User: The target is a bacterial TfoX/Sxy family protein: MTEDEVLIERIRPLLEGRAGFSEKKMFGGVCFLINGNMCLGTWKGSLIVRLGKDKHEETLARPHTQPANITGRVMKGWALVEPAGLESERDLKTWVGEAATFAESLPPK
The starting design is an antibody Fv: VH: QVQLVQSGAEVKKPGASVKVSCKAFGYNITSSELHWVRQAPGQGLEWVGWISFLLDWRRYAQKFQGRVTMTRDTSISTAYMELSRLRSDDTAVYYCARESTPIGDIALDYWGQGTMVTVSS VL: DIQMTQSPSSVSASVGDRVTIACQASQSIRSYLNWYQQRPGKAPQLLIYKASSLESGVPSRFSGSGSGTDFTLTINSLQPEDFATYYCQQDYGYPLTFGGGTKLEIK
How does it sit on the target?

Expert: All structures and binding effects here are computed, not measured. H: and L: mark the binder's heavy and light chains, target residues have no prefix, and numbering is sequential along each chain.

H:W50, H:W57 and H:I106 gather around F27 in a target loop, whose backbone takes hydrogen bonds from H:E33, H:E99 and H:G104. H:R59 holds a second loop at N69 and I70, while H:I103 rests against a helix. Salt bridges join H:E99 to K25 and L:R30 to E3.

User: Give me a call on the first step, H:W57Y: keep, cut, or indifferent?

Expert: Cut; predicted binding worsens sharply. This CDR-H2 tryptophan lies against F27, M38, T71, M75 and W78. The tyrosine variant cannot be placed reliably, but one ring probably covers too little of this largely hydrophobic patch.

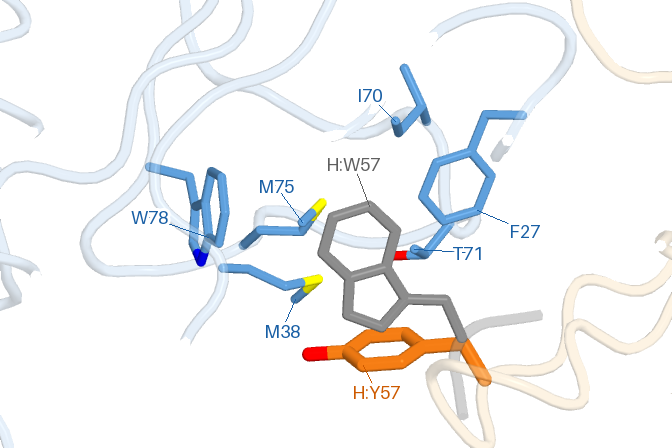
H:W57Y near F27, M38 and W78, with the old side chain gray, the new one orange and target residues blue. In every panel, a dashed line is a polar contact in that particular model; the text follows the consensus of the predictions, so the two can differ.

User: Does H:W57M leave affinity intact?

Expert: No, predicted affinity drops steeply, again without a trustworthy pose. Methionine is hydrophobic but slim and flexible. Together, the two substitutions suggest that the patch needs tryptophan's broad, rigid face.

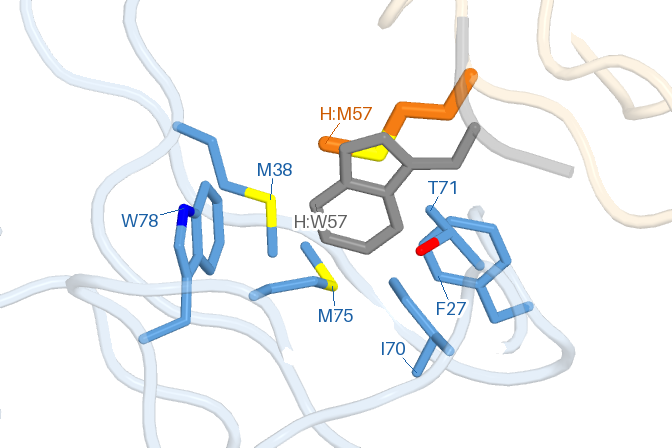
H:W57M beside F27, M38, M75 and W78.

User: How does H:W50V stack up against the running best?

Expert: Far behind it in predicted binding. H:W50, also in CDR-H2, spans F27 and I70, linking the two target loops. Valine is probably too short for that, though the variant's placement is uncertain.

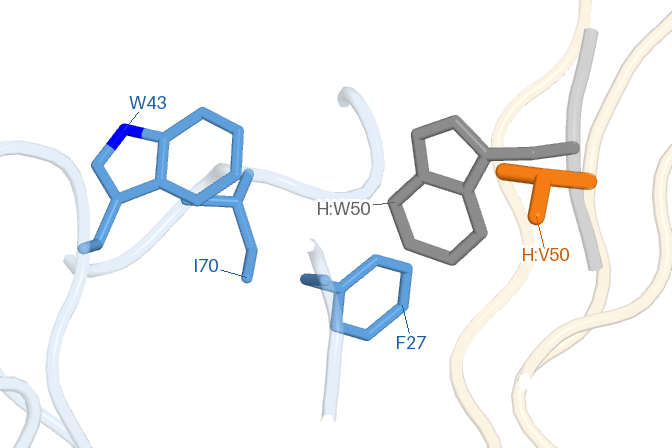
H:W50V with F27, W43 and I70.

User: Evaluate the effect of L:K50Q on affinity.

Expert: Computed affinity decreases, so the start remains the running best. This CDR-L2 lysine only grazes T2, and the variant has no dependable pose, so contacts don't explain the loss. Positive charge may help near the acidic E3, D4 and E5.

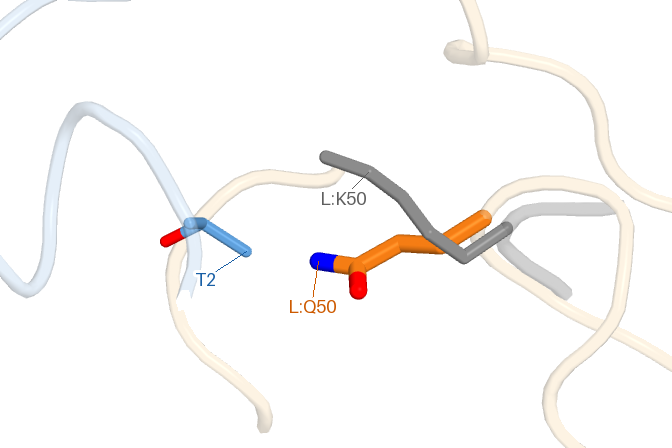
L:K50Q next to T2.

User: Does H:S31D make the association less stable?

Expert: No, the modelled association becomes more stable, and this is the new running best. In CDR-H1, serine merely brushes K25, whereas aspartate forms a salt bridge with K24 on a target strand. That charge pairing plausibly outweighs a lost hydrogen bond from H:E99 to the G28 backbone.

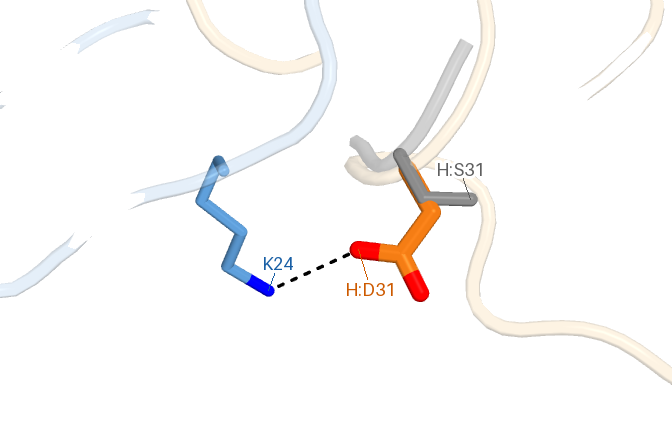
H:S31D next to K24.

User: If a variant with H:P102H and H:D105A were built, would it beat the running best?

Expert: Most likely yes, by the predictions, and both substitutions carry forward. These CDR-H3 positions give up faint contact with K25 and end up just skimming G28. H:E33 and H:L54 gain packing against M26, and H:W57 against I70, while H:E99 and H:S100 lose their bonds to K25 and H:L54 leaves C31. The loop may be resettling, but neither substitution can take the credit alone.

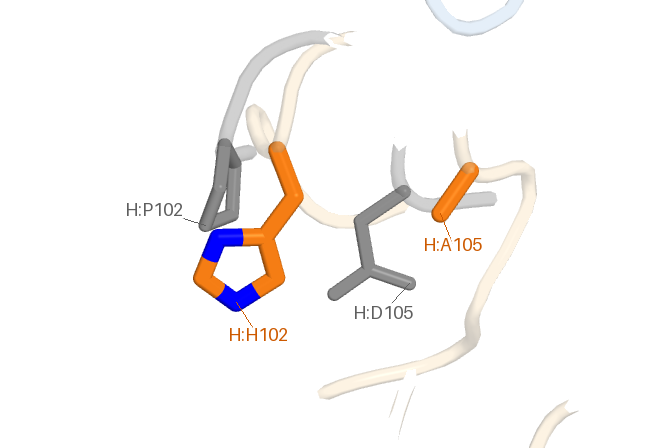
H:P102H and H:D105A, with no target residue close enough to draw.

User: What's your call on H:E33P: keep, cut, or indifferent?

Expert: Keep; predicted binding improves, making this the running best. Proline gives up glutamate's hydrogen bond to the F27 backbone but still nestles against M26 and F27, and H:R59 gains packing with I70. A compact nonpolar ring in CDR-H1 may suit these greasy neighbours better than a charge does.

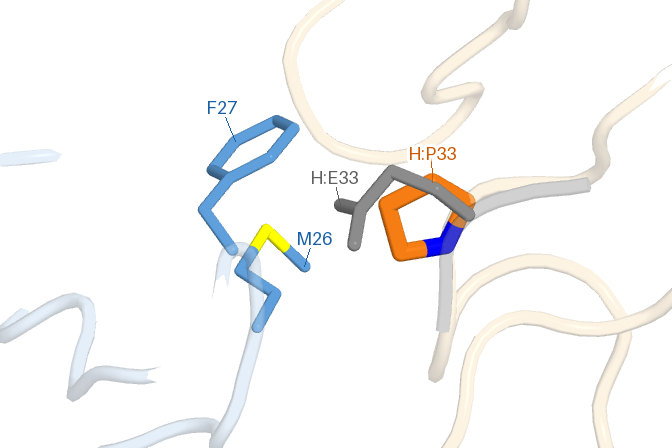
H:E33P beside M26 and F27.

User: Is affinity intact after H:R58T?

Expert: Yes, predicted affinity is about the same, and the substitution is not adopted. This CDR-H2 arginine hardly reaches T71, while threonine hydrogen-bonds to R73 through both backbone and side chain. H:R59 loses its G72 contact. New hydrogen bonds may bring little when they only replace bonds to water.

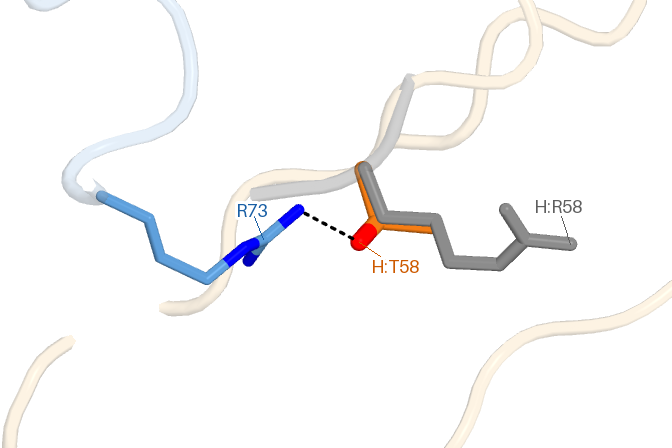
H:R58T next to R73.

User: Where does H:A105E stand against the running best?

Expert: Far behind it, as modelled. Both residues only graze G28, so the contacts offer no explanation. CDR-H3 may lack room for a longer side chain here.

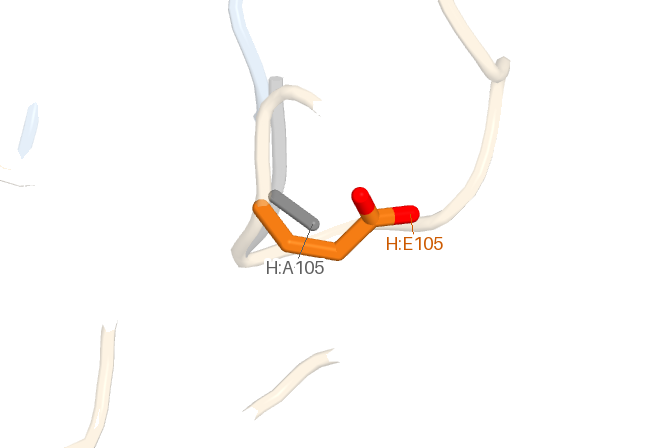
H:A105E, with no target residue in drawing range.

User: Evaluate what H:L54I does to affinity.

Expert: It has no discernible predicted effect, so leucine stays. Isoleucine keeps this CDR-H2 position against K24 and trades M26 for L33, while H:R59 loses its packing with I70. One hydrophobic contact seems about as useful as the other.

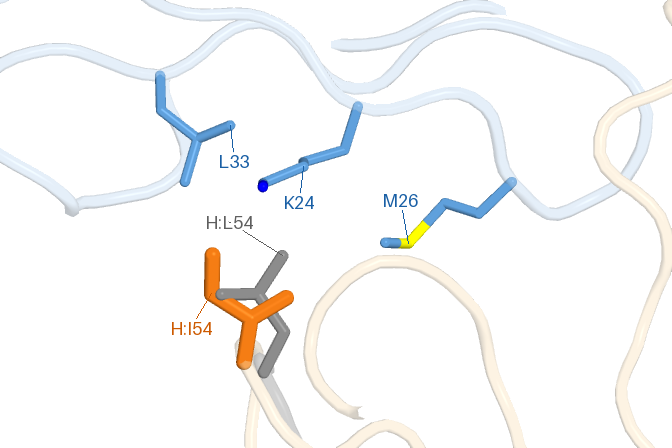
H:L54I among K24, M26 and L33.

User: Does H:H102N destabilize the association?

Expert: No, computed stability is about the same, and histidine stays. Either residue has only glancing contact with G28. H:R59 again loses its packing with I70, apparently at little cost.

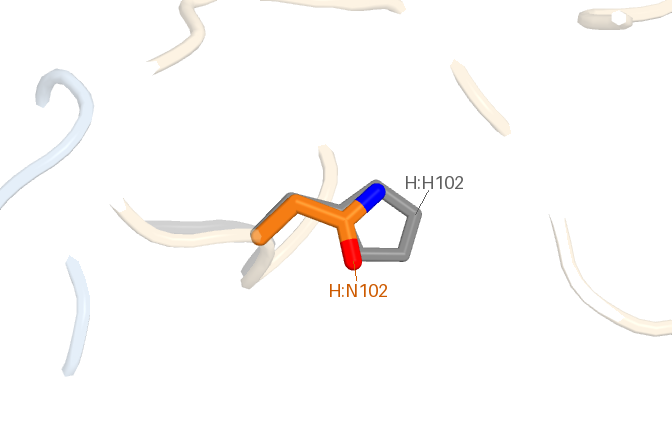
H:H102N, with no target residue near enough to show.

User: Would a variant built with H:I103V and L:Y92R outbind the running best?

Expert: Probably not; they're predicted to be even, so neither substitution is kept. In CDR-H3, valine retains D4, E5, I8 and K25 but lets go of G29. In CDR-L3, arginine brushes K44 just as tyrosine does. L:D91 gains a salt bridge with K44, while packing is lost between H:L55 and M26 and between H:R59 and I70. These changes may offset one another.

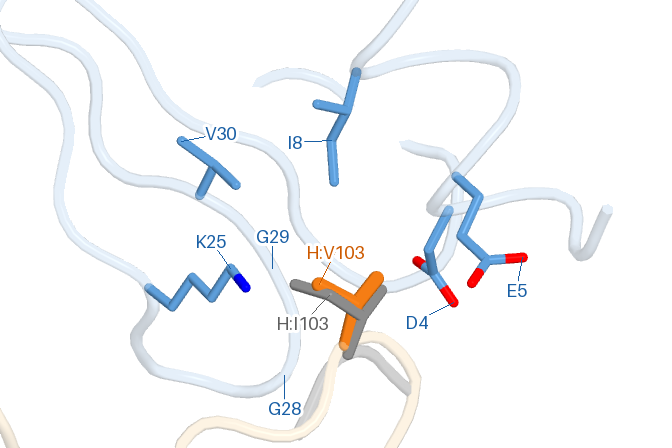
H:I103V with D4, E5, I8, K25 and G29.

User: Keep, cut, or indifferent on H:R59D?

Expert: Cut; modelled binding worsens. This CDR-H2 arginine hydrogen-bonds to the backbone of N69 and I70 and lies along I70, T71 and G72. Aspartate touches T71 and bonds to the G72 backbone instead. It is short and cannot donate hydrogen bonds to backbone carbonyls, which probably accounts for the loss.

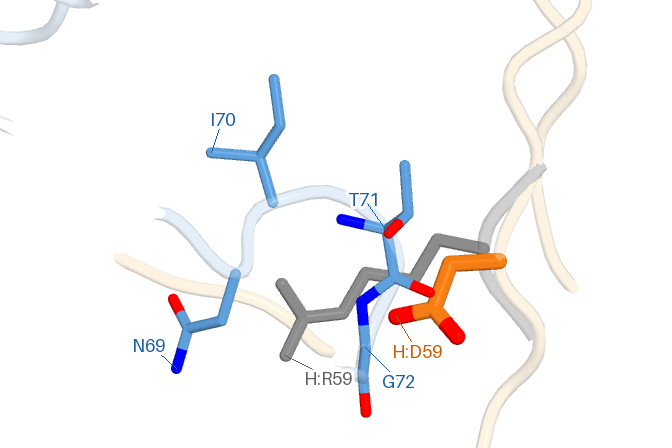
H:R59D alongside N69, I70, T71 and G72.

User: Do H:R59N and L:R30L together leave affinity intact?

Expert: Yes, predicted affinity holds, and the running best is unchanged. Asparagine keeps the I70 backbone bond and the T71 contact, while leucine in CDR-L1 abandons the salt bridge with E3. L:Y94 takes over from H:W50 against I70. Asparagine can donate hydrogen bonds, which may be what aspartate lacks, though this paired step cannot isolate that.

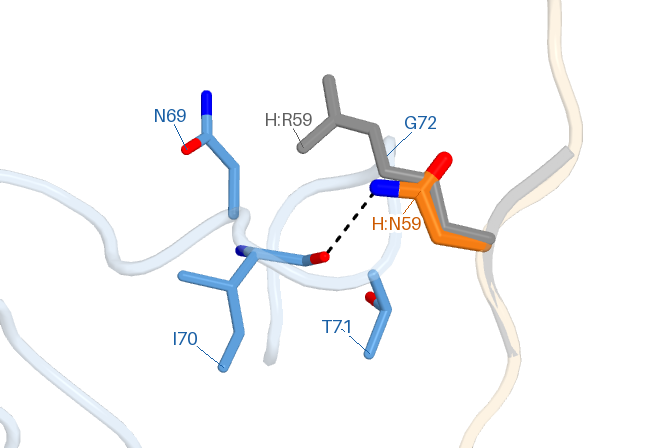
H:R59N alongside N69, I70, T71 and G72.

User: How does H:H102L compare with the running best?

Expert: Roughly level in predicted binding, so it is set aside. Leucine skims G28 as histidine does, and H:R59's packing with I70 slips. With histidine, asparagine and leucine all comparable, this side chain probably contributes little directly.

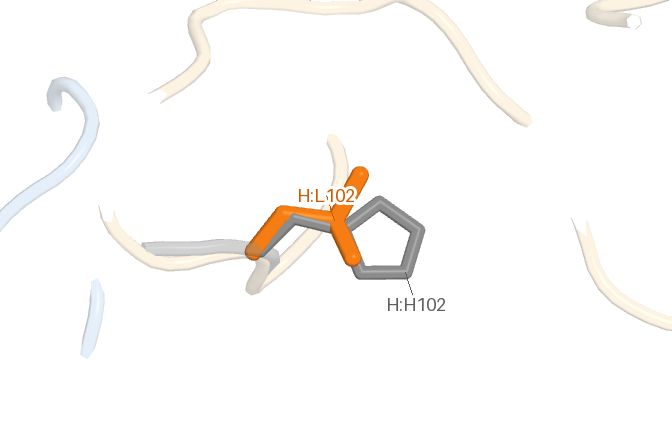
H:H102L, with no target residue close enough to appear.

User: Evaluate the effect of L:R30N.

Expert: Computed affinity shows no clear change, and arginine stays. Asparagine makes no lasting target contact, so the E3 salt bridge disappears, as does H:R59's packing with I70. Like the leucine variant, this suggests the bridge is dispensable.

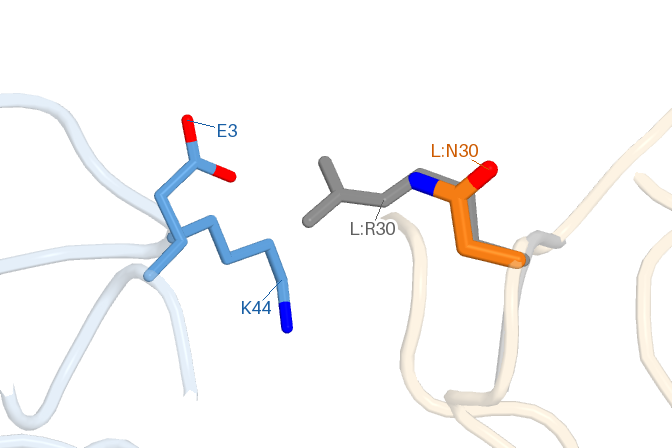
L:R30N with E3 and K44.

User: Does H:S52V make the complex less stable?

Expert: No, its expected stability is similar, and serine remains. Valine turns light contact with M26 and F27 into real packing, but its CDR-H2 neighbour H:L55 loses both residues. The two seem to compete for one surface.

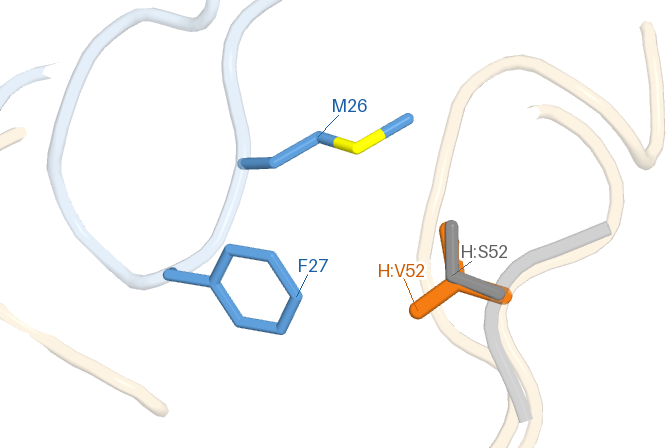
H:S52V beside M26 and F27.

User: Assuming H:A105L were built, would it beat the running best?

Expert: Probably not; it is predicted to fall far short. Leucine keeps alanine's faint G28 contact and adds one with K44, while H:R59 loses packing with I70, none of which explains so large a drop. Since charged glutamate and nonpolar leucine both fare badly, size is the likelier cause.

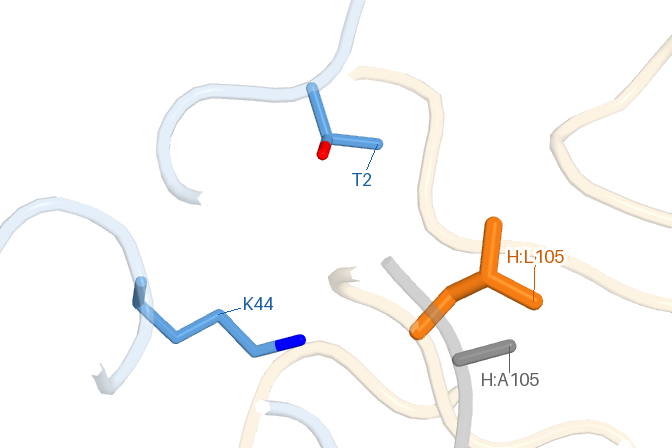
H:A105L with T2 and K44.

User: Which design is best overall, and what does this target want?

Expert: The best carries H:S31D, H:E33P, H:P102H and H:D105A, and is predicted to bind far better than the start, with a confidently modelled interface: VH: QVQLVQSGAEVKKPGASVKVSCKAFGYNITDSPLHWVRQAPGQGLEWVGWISFLLDWRRYAQKFQGRVTMTRDTSISTAYMELSRLRSDDTAVYYCARESTHIGAIALDYWGQGTMVTVSS VL: DIQMTQSPSSVSASVGDRVTIACQASQSIRSYLNWYQQRPGKAPQLLIYKASSLESGVPSRFSGSGSGTDFTLTINSLQPEDFATYYCQQDYGYPLTFGGGTKLEIK

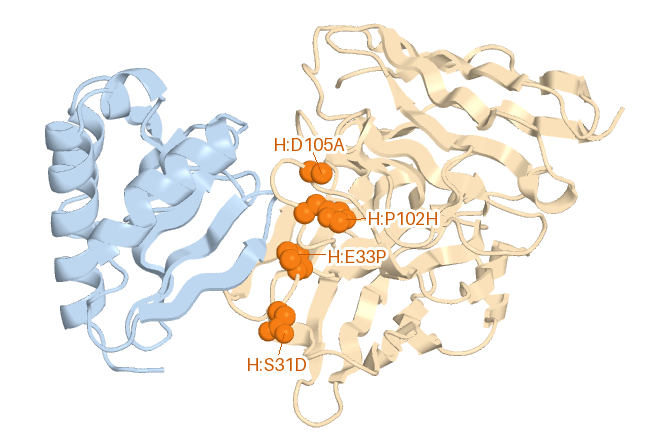
The final complex, with the target pale blue, the binder pale orange and side chains that differ from the start as orange spheres.

The predictions favor a hydrophobic cradle around M26 and F27, with tryptophans at H:50 and H:57, proline over glutamate at H:33, and leucine or isoleucine at H:54. Around it, they favor aspartate at H:31 facing K24, a hydrogen-bond donor at H:59 for the I70 backbone, a branched nonpolar residue at H:103 against the helix, and lysine over glutamine at L:50. H:58, H:102 and L:30 appear tolerant of change. They argue against shrinking either tryptophan, placing aspartate at H:59, or replacing the small alanine at H:105 with a bulky side chain.